Designing a minibinder against a bacterial nitroreductase domain

The target is a bacterial nitroreductase domain-containing protein.

Target sequence: MQAARTPHHPVEPIFLSRWSPRSYDASAMPEQDLMTILEAGRWAPSAYNVQPWRFLYAQRQDAHWSTFISLLDPFNQQWAAEASALVFLVSDTVMPGDETRPDAVSHYNSFDSGAAWAQIALQATALGYAAHAMAGLAFDRASEVLELPDRFKVEIGIAIGRQTDASRLPEDLQTREAPSDRMPLEQISFSGPFPSRFNPIAAE

Starting binder sequence: GLSLDFVLEVFKDVTTDEEIAAYFKDTNVDPAMAEALRKALRELFDASGPEEIEAKLKEFNRVMGEAGERGDIR

Predicted structure:
Amino acid sequence: MQAARTPHHPVEPIFLSRWSPRSYDASAMPEQDLMTILEAGRWAPSAYNVQPWRFLYAQRQDAHWSTFISLLDPFNQQWAAEASALVFLVSDTVMPGDETRPDAVSHYNSFDSGAAWAQIALQATALGYAAHAMAGLAFDRASEVLELPDRFKVEIGIAIGRQTDASRLPEDLQTREAPSDRMPLEQISFSGPFPSRFNPIAAE
Amino acid sequence: GLSLDFVLEVFKDVTTDEEIAAYFKDTNVDPAMAEALRKALRELFDASGPEEIEAKLKEFNRVMGEAGERGDIR
Repeated sequence: MQAARTPHHPVEPIFLSRWSPRSYDASAMPEQDLMTILEAGRWAPSAYNVQPWRFLYAQRQDAHWSTFISLLDPFNQQWAAEASALVFLVSDTVMPGDETRPDAVSHYNSFDSGAAWAQIALQATALGYAAHAMAGLAFDRASEVLELPDRFKVEIGIAIGRQTDASRLPEDLQTREAPSDRMPLEQISFSGPFPSRFNPIAAE
Repeated sequence: GLSLDFVLEVFKDVTTDEEIAAYFKDTNVDPAMAEALRKALRELFDASGPEEIEAKLKEFNRVMGEAGERGDIR
């Protein structure tokens, strides 16, 4: 683990220790650990408590494993094949209606799914695993292979496993095996309205 | 980087220009990156002899690595 994530304010350590490594040790994980990780995602908040997320998973010992891995792009297949589990986070694009209004297209399904993903990653970290989410996957093929009804959308793939030495990775991935930094807080947090100094039209 | 054997296995059923283009459009939100990957894979499939194959595989791996960095969530 790289030593140098230094917060400007005293956050809980897990917000700094969670990161997205690619080097996994190809171990099987107990199903109970995966269920606990998904349980954390279950407790995410959502608009109107709609809970639009669905978790479709395979563990490395399952009959579905090779199919699930094949849905990732080739870059991601090479390292994710050594994870313990692969989860496709899928969202329900329908906001349910009631007796007075029909079902509608949700404006929140992807936003809500991001919250579930973040909670999954934190819980994986708390159990001594790591989780790495990817957009590098075949979205249309995944919808077809996973037999999704039309209202559901594939959001991301999530590899979960026990981190091991970066030396197990292909050489070009080894140099990338480090936690990312973050923009300074003052560049992303502002009291009041959006600051005019970042407004490209405000040059008048 | 990806081995030649791995690339051939992954793309065993993705061989026509149309299939290759569709594959990379499906896996990449950035159209320019999808086109770069399509071109690099087509050139690898069209390569003749060990020297050209090695060079085209190296280029495919360079573009694939760039795509992996841009599509990564971390």

All structures and binding outcomes here are computed predictions, with no measurements behind them.

The first design makes the substitution V10F in the binder's first helix, where valine only grazes the target's P74 and Q77. The variant's predicted affinity increases. F10 rests against both residues and the target's D73, so the larger ring probably fills space that valine cannot reach. The binder's D26 and N28 also gain contacts with the target's F139. This design becomes the template, the best so far and the base for further substitutions.

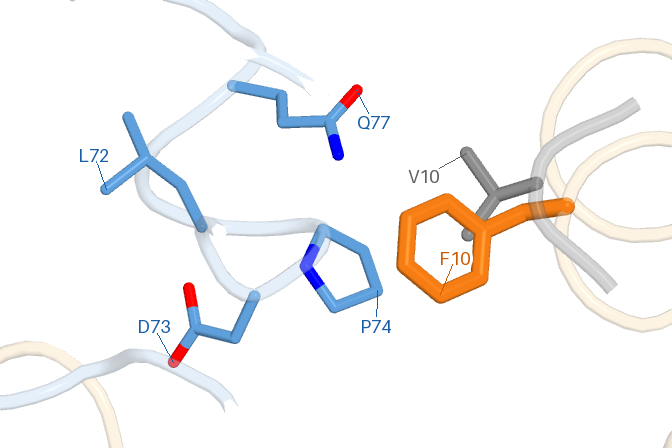
V10F, with the old side chain in gray, the new one in orange, and target residues L72, D73, P74 and Q77 in blue. These views use one predicted model apiece and draw its polar contacts as dashes; only those that persist from model to model count as bonds in the text.

The next design pairs D26K in helix 2 with G65F in helix 4. D26 hydrogen-bonds to the target's backbone at F139, D140 and R141, while the backbone of G65 bonds to the target's R176. Once both are in the sequence, affinity is expected to be far lower. F65 lies against the target's F75, D172, L173 and R176, but K26 hardly reaches its neighbors. Losing the aspartate's bonds is a plausible cause, though either substitution could contribute.

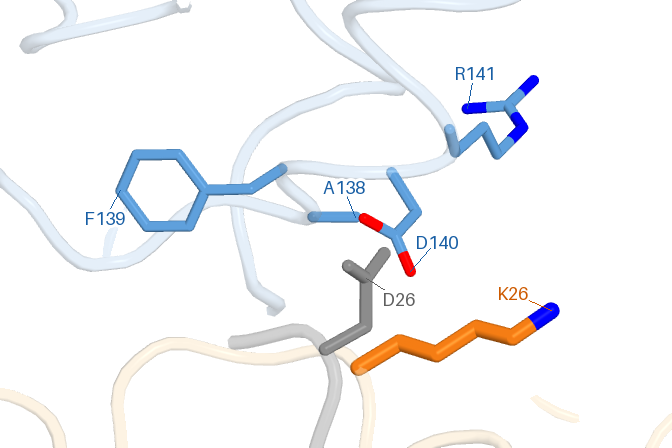
D26K beside target residues A138, F139, D140 and R141.

L2E changes a leucine in the binder's opening loop that sits against the target's P74 and Q78. Modelled binding moves sharply downward from the template. The variant cannot be placed reliably on the target, so its contacts are unknown. A charged side chain may be a poor partner for the nonpolar proline ring.

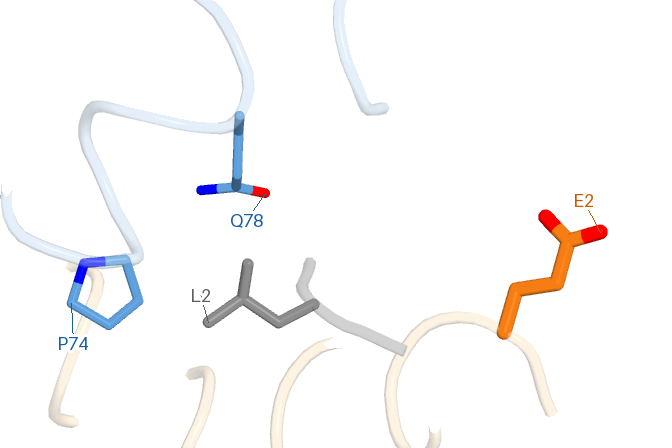
L2E laid onto the template's pose, with target residues P74 and Q78.

G71Q, in helix 4, comes together with I73F in the binder's tail. G71 makes a backbone hydrogen bond with the target's A135, while I73 touches the target's A133 and bonds through its backbone to A133 and S20. The short version: better predicted binding. Those bonds persist, and Q71 adds another to the A135 backbone while lying against A135 and G136. F73 spreads across the target's A133, M134, A135 and I156, a nonpolar patch that should suit a ring. Either substitution may supply the gain, and both join the template.

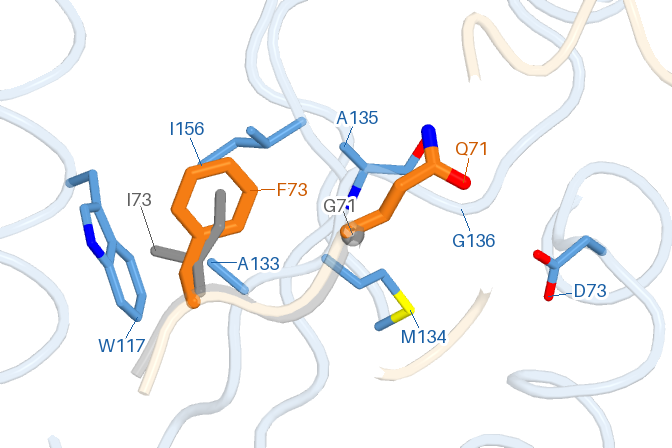
G71Q and I73F among target residues including A133, M134, A135, G136 and I156.

Another pair is Y23F in helix 2 and E69G in helix 4. Y23 touches the target's P74, and E69 forms salt bridges with the target's R22 and R176. The variant's computed affinity decreases. F23 still touches P74, but G69 loses both bridges. The missing charge, or glycine's tendency to loosen helices, could explain this, although Y23F may also matter.

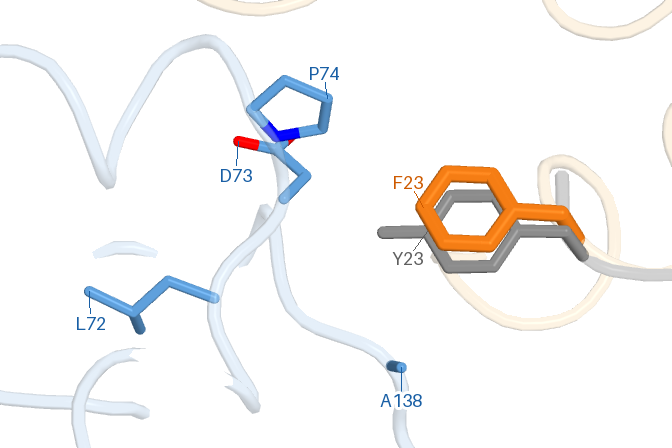
Y23F near target residues L72, D73, P74 and A138.

G65S replaces a helix 4 glycine that, in the current template, just brushes the target's F75. With it in the sequence, affinity is predicted to be about the same. Serine makes fuller contact with F75, apparently too little to matter, and the template keeps its glycine.

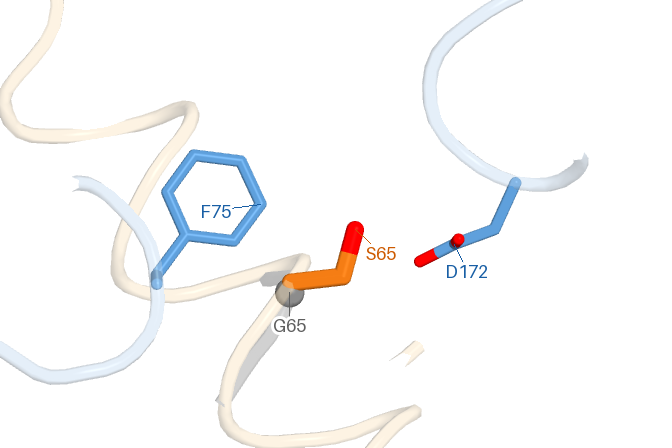
G65S with target residues F75 and D172.

F10Y adds a hydroxyl to the helix 1 ring that rests on the target's D73, P74 and Q77. Per the model, binding moves steeply downward. No dependable bound arrangement emerges, so contacts cannot explain the drop. Perhaps the site has no room or no hydrogen-bonding partner for the hydroxyl.

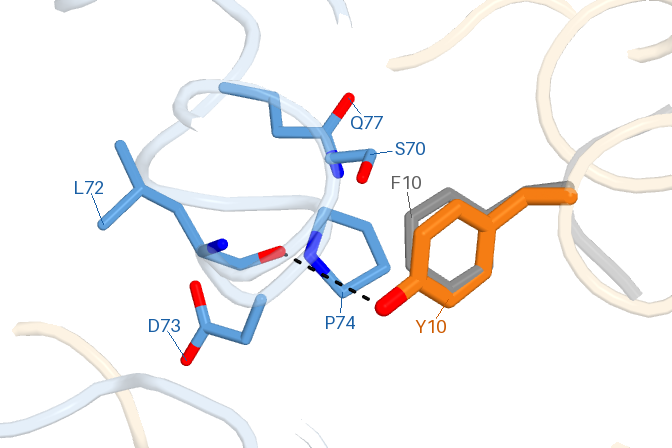
F10Y beside target residues S70, L72, D73, P74 and Q77.

L2A shortens the loop leucine that covers the target's P74 and Q78. In brief: binding is expected to be much worse. Alanine only skims Q78, and the binder's F6 loses contact with the target's Q77. Taken with L2E, this suggests that position 2 needs both bulk and nonpolar character.

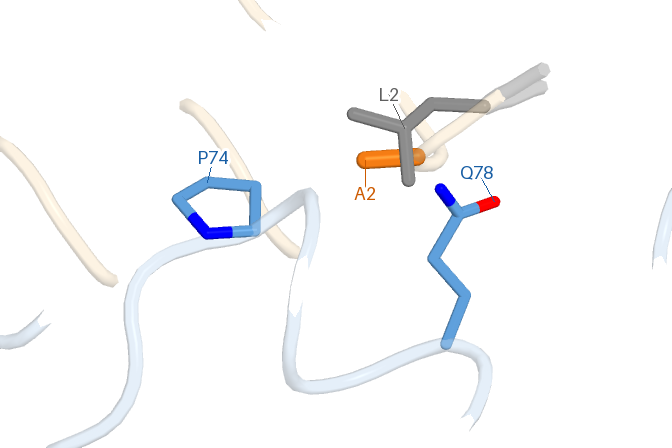
L2A with target residues P74 and Q78.

D26H swaps the helix 2 aspartate that bonds to the target's backbone from F139 to R141, despite lying near the like-charged D140. Predicted affinity decreases greatly. Histidine touches and hydrogen-bonds to D140, but the backbone network is gone. A small carboxylate suits the exposed amide groups at the start of a helix, which probably outweighs the repulsion here.

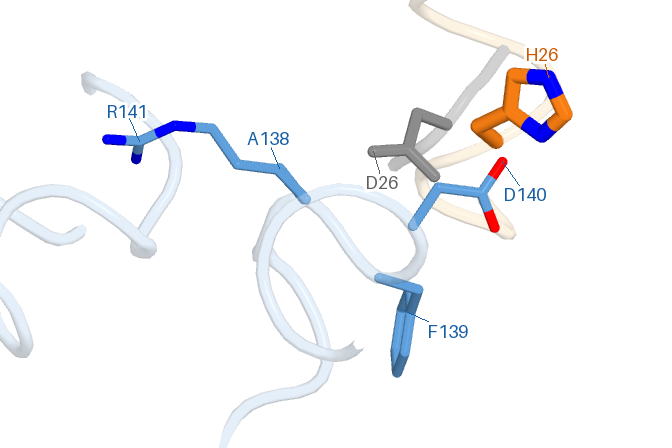
D26H near target residues A138, F139, D140 and R141.

D26L and E69S together replace that same aspartate and the helix 4 glutamate that pairs with the target's R22 and R176. Once they are in, affinity is expected to be much lower. The model cannot settle on how this variant sits. Leucine's side chain cannot hydrogen-bond and serine cannot form salt bridges, so both may share in the loss.

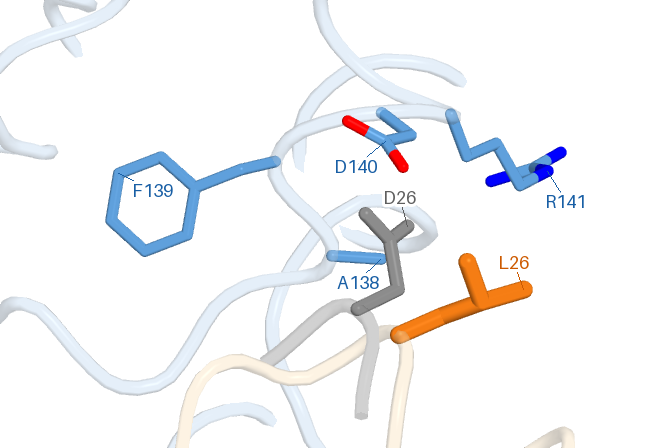
D26L with target residues A138, F139, D140 and R141.

Q71L changes the helix 4 glutamine that lies along the target's A135 and G136 and bonds its side chain to the A135 backbone. Relative to the template, modelled binding moves downward. Leucine keeps the packing and the bond between backbones, but lacks the side-chain bond, suggesting that glutamine's amide is useful. The binder's T27 also loses touch with the target's L137.

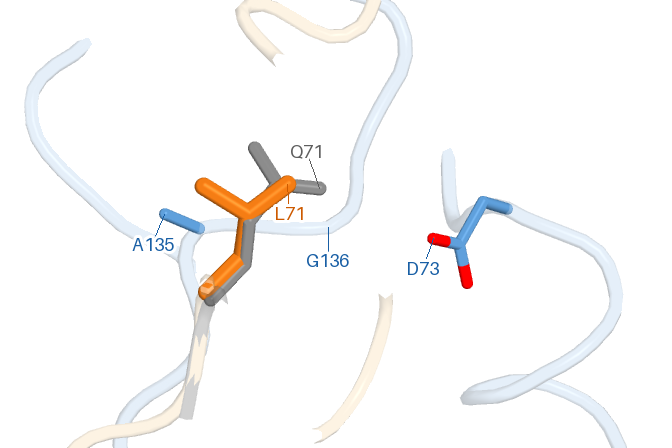
Q71L beside target residues D73, A135 and G136.

F10H puts a different ring in place of the helix 1 phenylalanine spanning the target's D73, P74 and Q77. The upshot: binding is predicted to be far weaker. Histidine retains only P74, and the binder's T27 again parts from the target's L137. With valine and tyrosine also faring worse than phenylalanine, the site seems to prefer a large, wholly nonpolar ring.

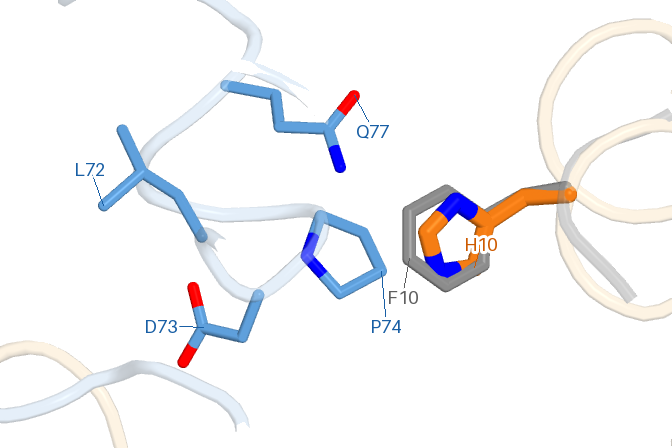
F10H with target residues L72, D73, P74 and Q77.

Q71V returns to the glutamine that bonds to the target's A135 and touches G136. The variant's computed affinity decreases steeply. Valine still touches A135 but loses G136 and even the backbone bond that leucine keeps. The binder's T27 and D72 also lose packing against the target's L137 and H132, respectively. Valine branches close to the main chain, which may disturb a geometry that glycine, glutamine and leucine all allow.

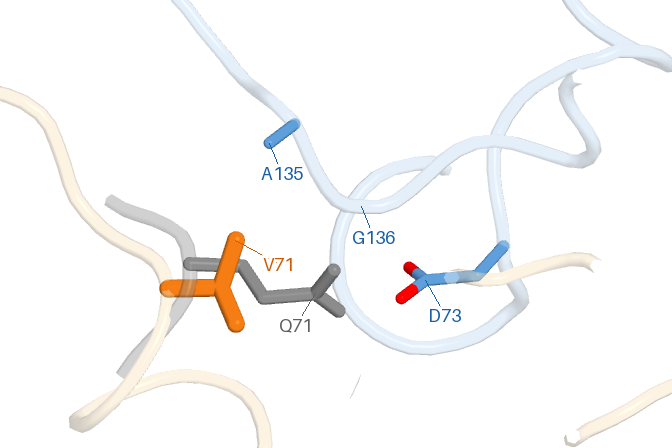
Q71V near target residues D73, A135 and G136.

R74E reverses the charge of the binder's C-terminal side chain. R74 hydrogen-bonds with the target's R176, A178, S180 and R182, and lies close to the positive charge of R176. With glutamate there, affinity is predicted to be essentially unchanged. E74 keeps the bonds to S180 and R182, loses those to R176 and A178, and gains one from its backbone to the target's R18. Gains and losses may cancel, and the template retains arginine.

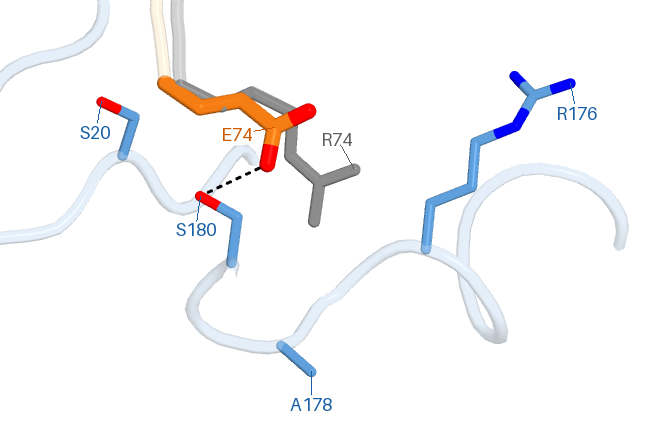
R74E among target residues S20, R176, A178 and S180.

F6S in helix 1 is combined with Y23F in helix 2. Both original rings touch the target's P74, and F6 also reaches Q77. Per the model, binding moves far downward. F23 stays on P74, while S6 makes no lasting contact with the target. That points toward the missing ring at position 6, though neither substitution is tested alone.

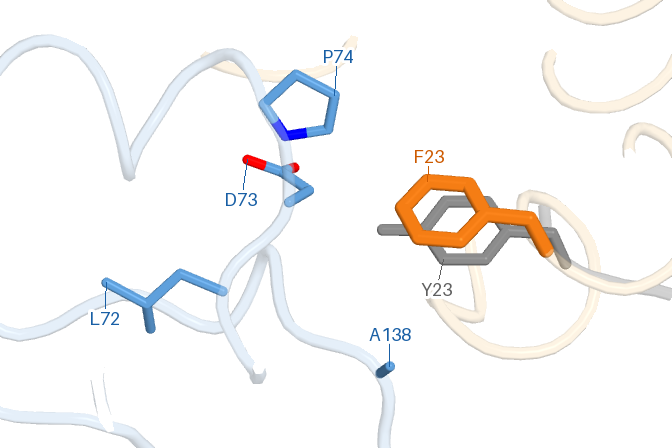
Y23F beside target residues L72, D73, P74 and A138.

D72S replaces a tail aspartate that forms a salt bridge with the target's R22, and both touches and hydrogen-bonds to the target's H132. The variant's predicted affinity increases. Serine hydrogen-bonds to both residues. The contacts alone do not explain why giving up a salt bridge helps, but a small neutral group may be cheaper to pull out of water. The substitution is kept.

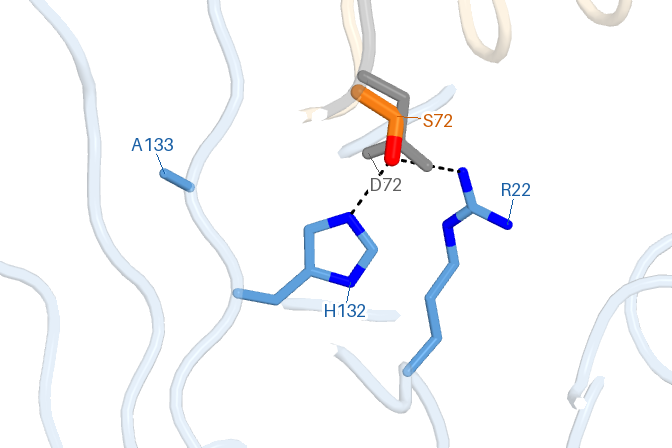
D72S with target residues R22, H132 and A133.

The best design overall carries V10F, G71Q, D72S and I73F. Its interface is modelled with confidence, and it is predicted to bind far better than the starting binder.

Final sequence: GLSLDFVLEFFKDVTTDEEIAAYFKDTNVDPAMAEALRKALRELFDASGPEEIEAKLKEFNRVMGEAGERQSFR

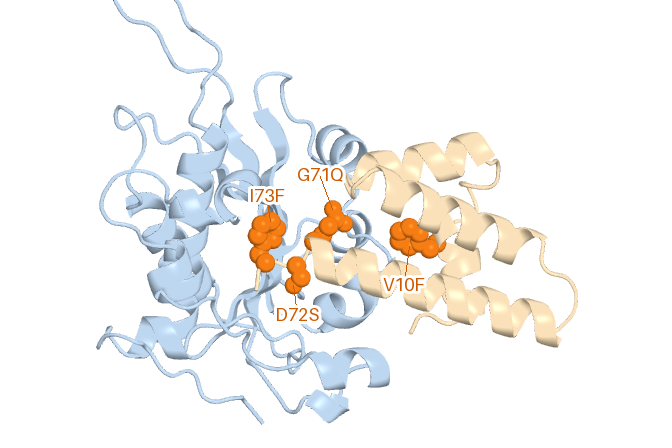
The final complex, with the target in pale blue, the binder in pale orange, and side chains that differ from the start as orange spheres.

The predictions favor a binder that covers the target's P74 and its neighbors with sizeable nonpolar side chains: leucine at binder position 2, phenylalanine at 10 and probably phenylalanine at 6. Smaller or more polar replacements are best avoided, even tyrosine at 10. At binder position 26 they favor aspartate, bonded to the target's backbone from F139 to R141. Every design that replaces it fares far worse, despite the acidic D140 nearby.

Along the target's A133 to G136, the predictions favor backbone pairing, supported by glutamine at binder position 71, where leucine costs something and valine much more. Phenylalanine at 73 fits the adjoining nonpolar patch, though its separate contribution is untested, and serine is preferred over aspartate at 72. Glutamate at 69 looks worth keeping for the target's R22 and R176, on the evidence of paired substitutions only. There is some freedom at binder positions 65 and 74, which accept serine and glutamate, respectively, with little change in predicted binding.